# An antibody Fv on the helical face of a plasmid stabilization protein

The surface covered by this antibody lay mainly on the helices of a plasmid stabilization system protein from Cyanophyceae, with a strand contributing to the site. It combined a hydrophobic patch of leucine and phenylalanine with acidic and other polar side chains. Every structure and effect reported here came from computation rather than measurement.

Target sequence: MSRYIISPSASRDLNEIADYFLTINLEAGEMLFREFNKKCQNLAKFPNIGRSYSHIKLQLRGLPLDGYVILYRVVNDGVEILRVVIARRDLEKLFSDIDDY

Starting Fv: VH: QVQLVESGGGVVRPGRSLRLSCAASGFTFSDYSFNWVRQAPGKGLEWVAYINDDGSEKYYRDSVKGRFTISRDDSKNTLYLQMNSLRTEDTAVYYCARLSSPGKKGSWRYRQMDVWGLGTTVTVSS VL: DIVMTQSPLSLSVTPGEPASISCRSSQSLLLYNILNILDWYLQKPGHSPQLLIYLARYRASGVPDRFSGSGSGTEYTLKISRVEAEDVGVYYCMQRYQIPRTFGQGTKLEIK

Binder residues carry the prefix H: (heavy chain) or L: (light chain), and target residues have none. Numbering runs sequentially along each chain, without an antibody numbering scheme.

At the start, CDR-L1 lay against Leu14 and Phe33 and hydrogen-bonded to Tyr4, Arg34 and Asn37. CDR-L2 covered Asn15, Asp19 and Leu22, while CDR-H3 met Leu26, Glu27 and Glu30.

## 1. Mutant H:Y110R

For the H:Y110R mutant, predicted affinity stayed about level with the start. In CDR-H3, H:Tyr110 had rested against Leu26 and Glu30. Arginine formed a salt bridge with Glu30 but left Leu26, and L:Leu55 lost touch with Leu22. The new charge pair may have roughly offset the lost hydrophobic contact. Tyrosine was retained.

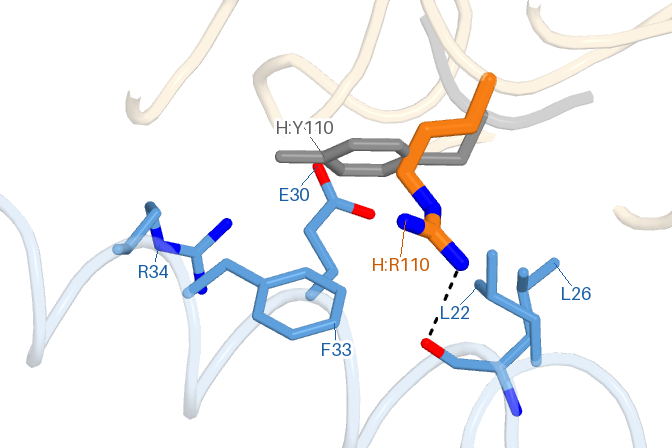
H:Y110R, with the old side chain gray, the new one orange, and target residues including Leu22, Leu26 and Glu30 blue. Here and below, any dashes link polar atoms that lie close in one sampled model; the text goes by what most predictions agree on, which may be fewer bonds.

## 2. Mutant H:Y110V

The computed verdict on H:Y110V was a loss. No reliable pose emerged, so the fate of the contacts with Leu26 and Glu30 was unknown. Valine is short and branches next to the backbone, and it may have lacked the reach of tyrosine. The start remained the best design so far.

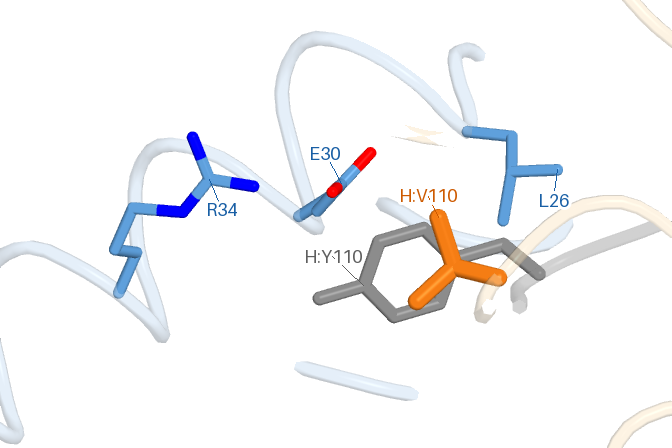
H:Y110V with the target's Leu26, Glu30 and Arg34.

## 3. Mutant H:R111F

With H:R111F, binding was expected to decrease relative to the start. The neighbouring CDR-H3 residue, H:Arg111, had leaned on Leu26. Phenylalanine might seem a natural partner for leucine, but the mutant could not be placed with confidence. Arginine, whose flexibility or charge perhaps mattered near this acidic stretch, was kept.

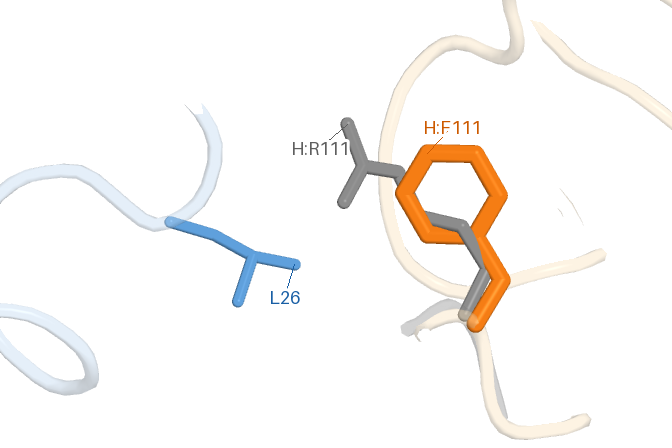
H:R111F beside Leu26, with the mutant laid onto the earlier design's pose.

## 4. Mutant H:Y110L

H:Y110L appeared beneficial to predicted binding. Leucine touched the same partners as tyrosine, Leu26 and Glu30, so the contacts alone did not explain the gain. A compact aliphatic group plausibly fitted better against Leu26 and the methylene groups of Glu30. The mutation was carried forward.

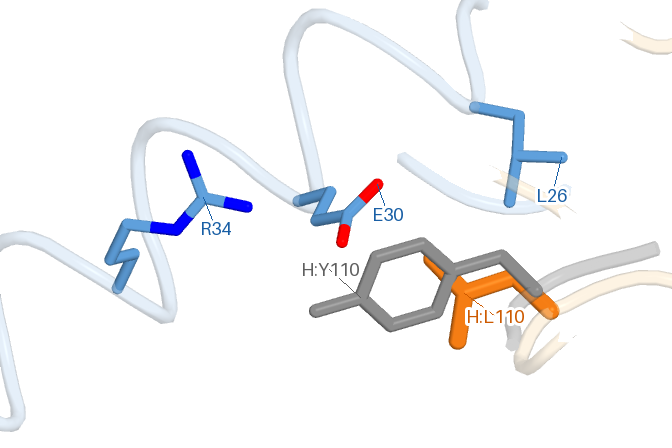
H:Y110L with Leu26, Glu30 and Arg34.

## 5. Mutant L:L55D

For the L:L55D mutant, modelled affinity fell far below that of the best design so far. In CDR-L2, L:Leu55 had made a hydrophobic contact with Leu22. Aspartate only grazed Ser11 and Asn15, and the binder adopted a different pose. A carboxylate was probably ill suited to a patch containing nonpolar Leu22 and acidic Asp19. Leucine stayed.

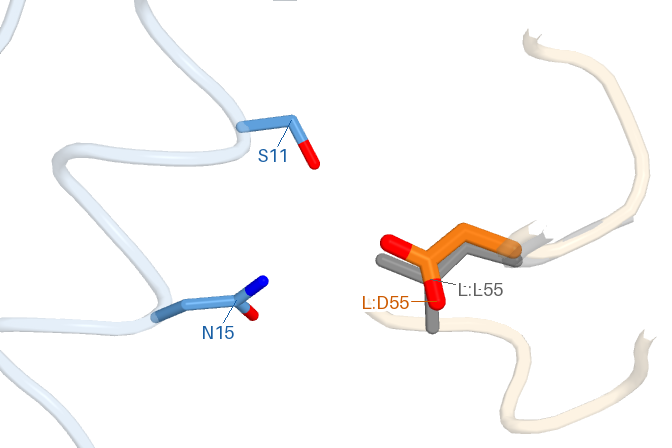
L:L55D with Ser11 and Asn15, the old binder being laid onto the new pose.

## 6. Mutant L:Y58F

The prediction for L:Y58F was a large loss. In CDR-L2, L:Tyr58 had lain against Asp19 and Leu22 and hydrogen-bonded to Asp19. Phenylalanine preserved the packing but had no hydroxyl to offer the carboxylate. This pointed to the hydrogen bond as an important part of the contact, and tyrosine was kept.

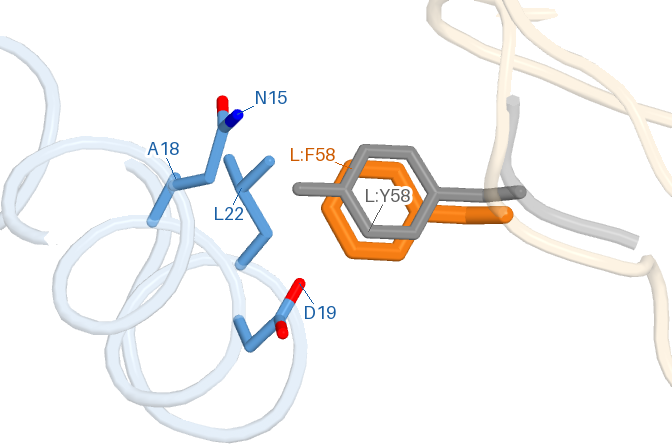
L:Y58F with Asn15, Ala18, Asp19 and Leu22.

## 7. Mutant H:R111N

Once H:R111N was introduced, binding was expected to decrease sharply. Arginine had reached Leu26, whereas asparagine found no stable partner on the target. Taken with the phenylalanine mutant, this suggested a need for a long, flexible or positive side chain, although those properties could not be separated. The mutation was dropped.

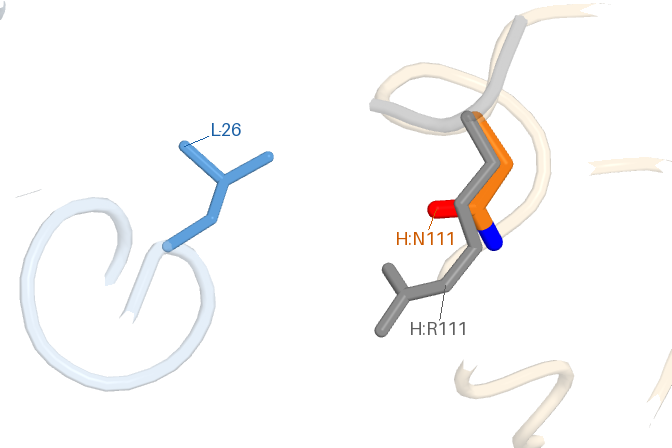
H:R111N with the target's Leu26.

## 8. Mutant H:L110A

H:L110A appeared highly detrimental to modelled binding. Alanine removed most of the side chain that had covered Leu26 and Glu30, and the arrangement of the complex became uncertain. As with valine, insufficient reach was a likely cause. H:Leu110 remained.

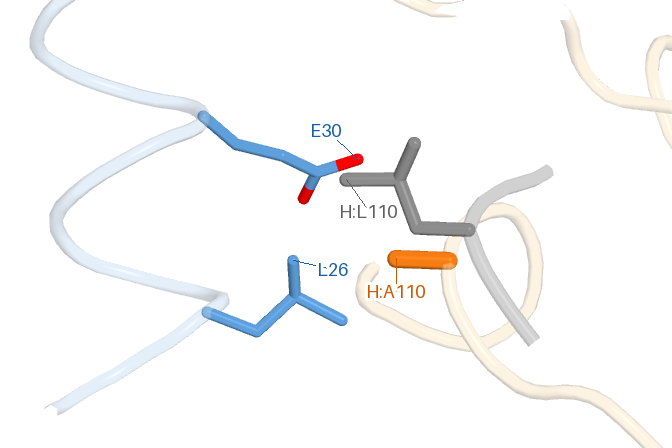
H:L110A with Leu26 and Glu30.

## 9. Mutant L:I34V

For the L:I34V mutant, predicted affinity rose. This CDR-L1 position sat against Leu14 and Phe33, and valine kept both contacts with one carbon fewer. Elsewhere, L:Asn33 parted from Ile6 and L:Leu55 from Leu22, so added contact could not account for the gain. The smaller residue may have settled more easily into the hydrophobic patch. It joined H:Leu110 in the best design so far.

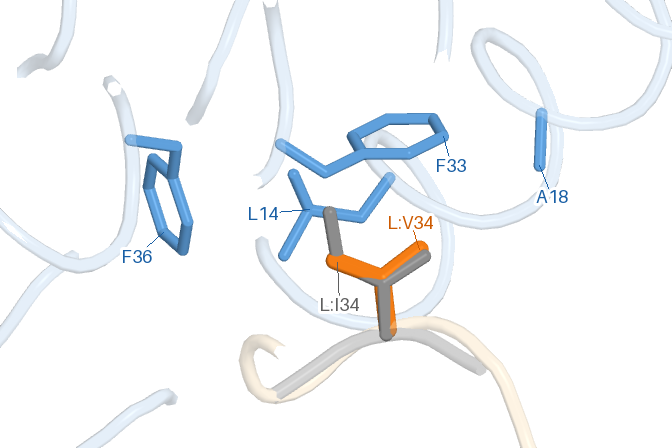
L:I34V with Leu14, Ala18, Phe33 and Phe36.

## 10. Mutant L:N33Y

L:N33Y was computed to be a loss. In CDR-L1, L:Asn33 had touched Tyr4 and hydrogen-bonded to both Tyr4 and Asn37, linking strand and helix. Tyrosine kept the Tyr4 interactions and reached Ile6, but gave up Asn37. H:Leu110 also left Leu26, and L:Tyr32 lost a hydrogen bond to Glu30. The bulky ring may have shifted the wider interface, and it was not adopted.

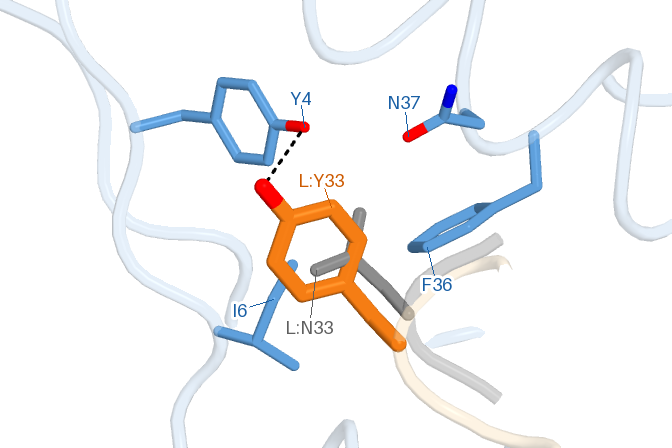
L:N33Y with Tyr4, Ile6, Phe36 and Asn37.

## 11. Mutant L:Y32F

With L:Y32F, binding was expected to drop steeply. In CDR-L1, L:Tyr32 had lain along Glu30, Phe33, Arg34 and Asn37, with hydrogen bonds to Glu30 and Arg34. Phenylalanine lost those bonds and all contact with Glu30, while keeping the other packing. The hydroxyl probably secured the ring among its charged neighbours. Tyrosine was retained.

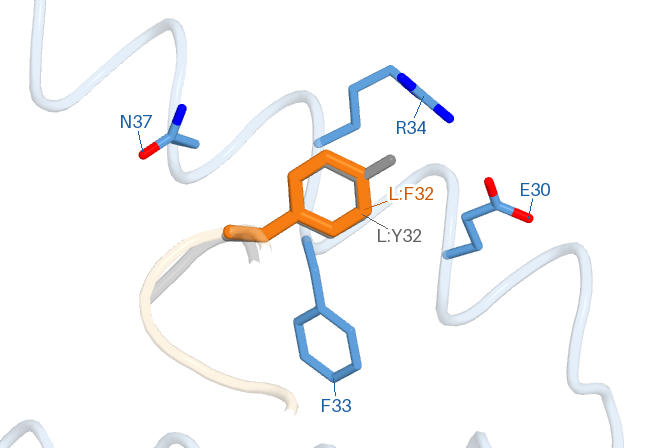
L:Y32F with Glu30, Phe33, Arg34 and Asn37.

## 12. Mutant H:L110H

H:L110H appeared severely detrimental to predicted binding. Histidine touched Glu30 and gained a hydrogen bond to it, but abandoned Leu26. A polar bond thus seemed a poor exchange for leucine's hydrophobic fit. Arginine had made a similar exchange at no clear cost, but with a salt bridge and in comparison with tyrosine. Leucine stayed.

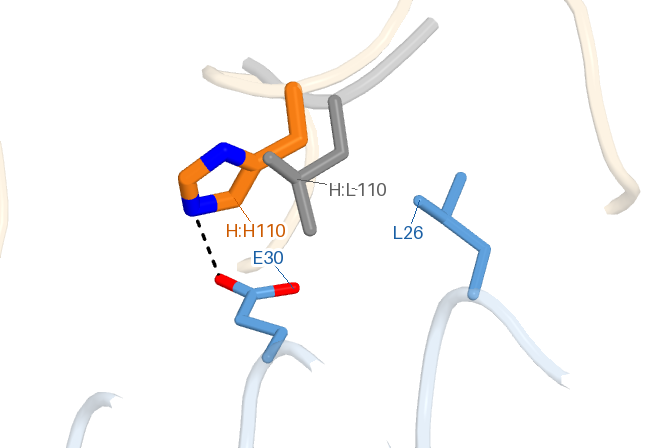
H:L110H with Leu26 and Glu30.

## 13. Mutant L:Y32R

For the L:Y32R mutant, computed affinity fell greatly. Tyrosine had spanned the helix from Glu30 to Asn37, but arginine yielded no trustworthy pose for comparison. Although it could in principle pair with Glu30, it lacked the aromatic ring and might have been repelled by Arg34. The mutation was set aside.

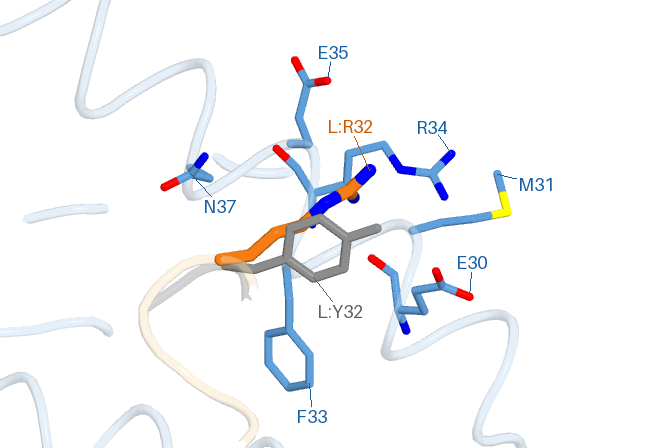
L:Y32R laid onto the earlier design's pose, with target residues including Glu30, Phe33, Arg34 and Asn37.

## 14. Mutant H:G106V

The predicted verdict on H:G106V was a gain. In CDR-H3, H:Gly106 had made no lasting contact, whereas valine settled against Leu26 and Glu27. Its neighbours engaged too: H:Lys105 met Glu27, and H:Ser107 hydrogen-bonded to Glu30 through both backbone and side chain. Valine probably added nonpolar surface while restraining the loop in a useful shape. The mutation was carried forward.

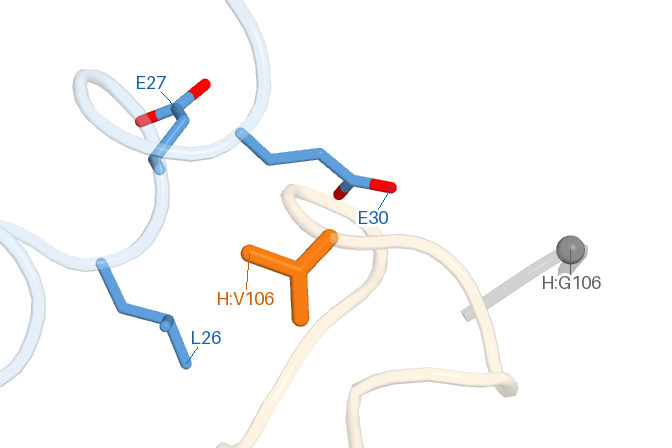
H:G106V with Leu26, Glu27 and Glu30, the old binder being laid onto the new pose.

## 15. Mutant L:R57L

After L:R57L, binding was expected to decrease relative to the best design so far. In CDR-L2, L:Arg57 had formed a salt bridge with Asp19 and rested on Asn15, hydrogen-bonding to its backbone and side chain. Leucine, with neither charge nor side-chain donors, made no persistent contact. The missing polar network was the likely cause, and arginine was kept.

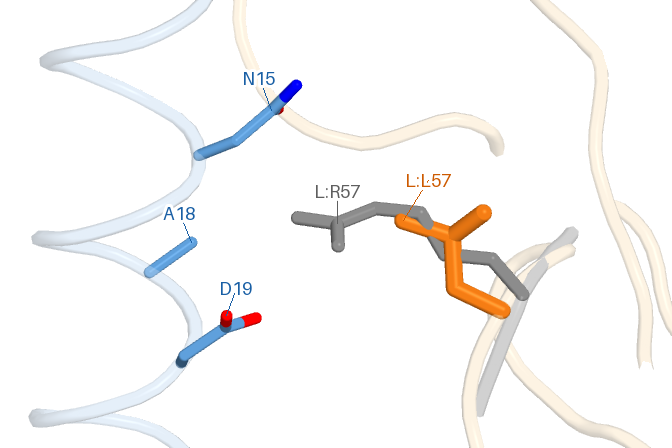
L:R57L with Asn15, Ala18 and Asp19.

## 16. Mutant H:L110I

H:L110I appeared detrimental to modelled binding. Both isomers touched Leu26 and Glu30, so the contacts did not distinguish them. Isoleucine, like valine, branches at the beta carbon, which suggested that shape mattered here as well as hydrophobicity. Leucine was retained.

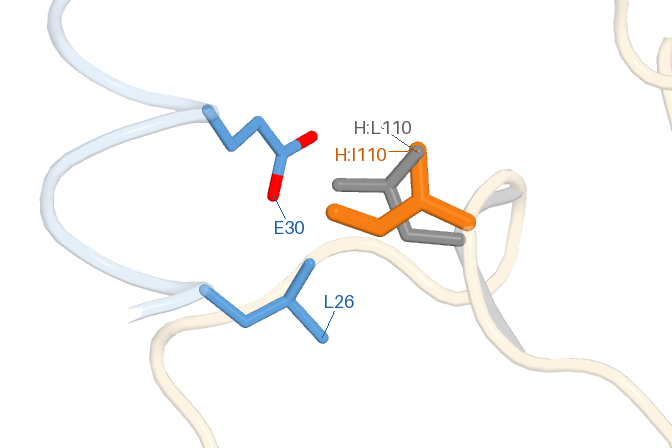
H:L110I with Leu26 and Glu30.

## The resulting design and the target's preferences

The best design overall was mutant 14, which combined H:Y110L, L:I34V and H:G106V. Its predicted binding ranked far above that of the start, and its interface was modelled with confidence.

Final Fv: VH: QVQLVESGGGVVRPGRSLRLSCAASGFTFSDYSFNWVRQAPGKGLEWVAYINDDGSEKYYRDSVKGRFTISRDDSKNTLYLQMNSLRTEDTAVYYCARLSSPGKKVSWRLRQMDVWGLGTTVTVSS VL: DIVMTQSPLSLSVTPGEPASISCRSSQSLLLYNVLNILDWYLQKPGHSPQLLIYLARYRASGVPDRFSGSGSGTEYTLKISRVEAEDVGVYYCMQRYQIPRTFGQGTKLEIK

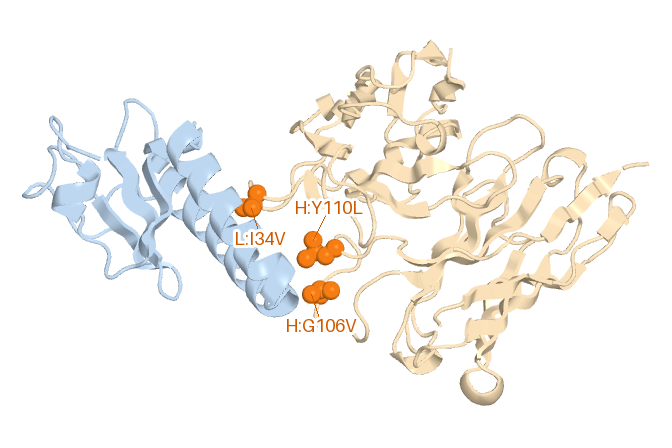
The whole final complex, with the target pale blue, the binder pale orange, and the side chains changed by H:G106V, H:Y110L and L:I34V as orange spheres.

Around Leu26, Glu27 and Glu30, the predictions favored aliphatic side chains with polar support. Leucine was the preferred residue at H:110, where shorter, beta-branched, aromatic and charged alternatives all fell short. H:Val106 extended the packing, flanked by H:Lys105 on Glu27 and H:Ser107 on Glu30. H:Arg111 was preferred to phenylalanine or asparagine, although it was not among the final contacts.

On the hydrophobic patch, they favored valine over isoleucine at L:34, against Leu14 and Phe33, and leucine over aspartate at L:55, near Leu22. L:Leu35 also touched Phe33 but was never varied.

At the polar sites, they favored side chains that both packed and hydrogen-bonded: L:Tyr32 with Glu30 and Arg34, L:Asn33 with Tyr4 and Asn37, L:Arg57 with Asn15 and Asp19, and L:Tyr58 with Asp19. The changes most strongly disfavored in the predictions were removing either tyrosine hydroxyl, or placing arginine at L:32, aspartate at L:55, alanine or histidine at H:110, or asparagine at H:111.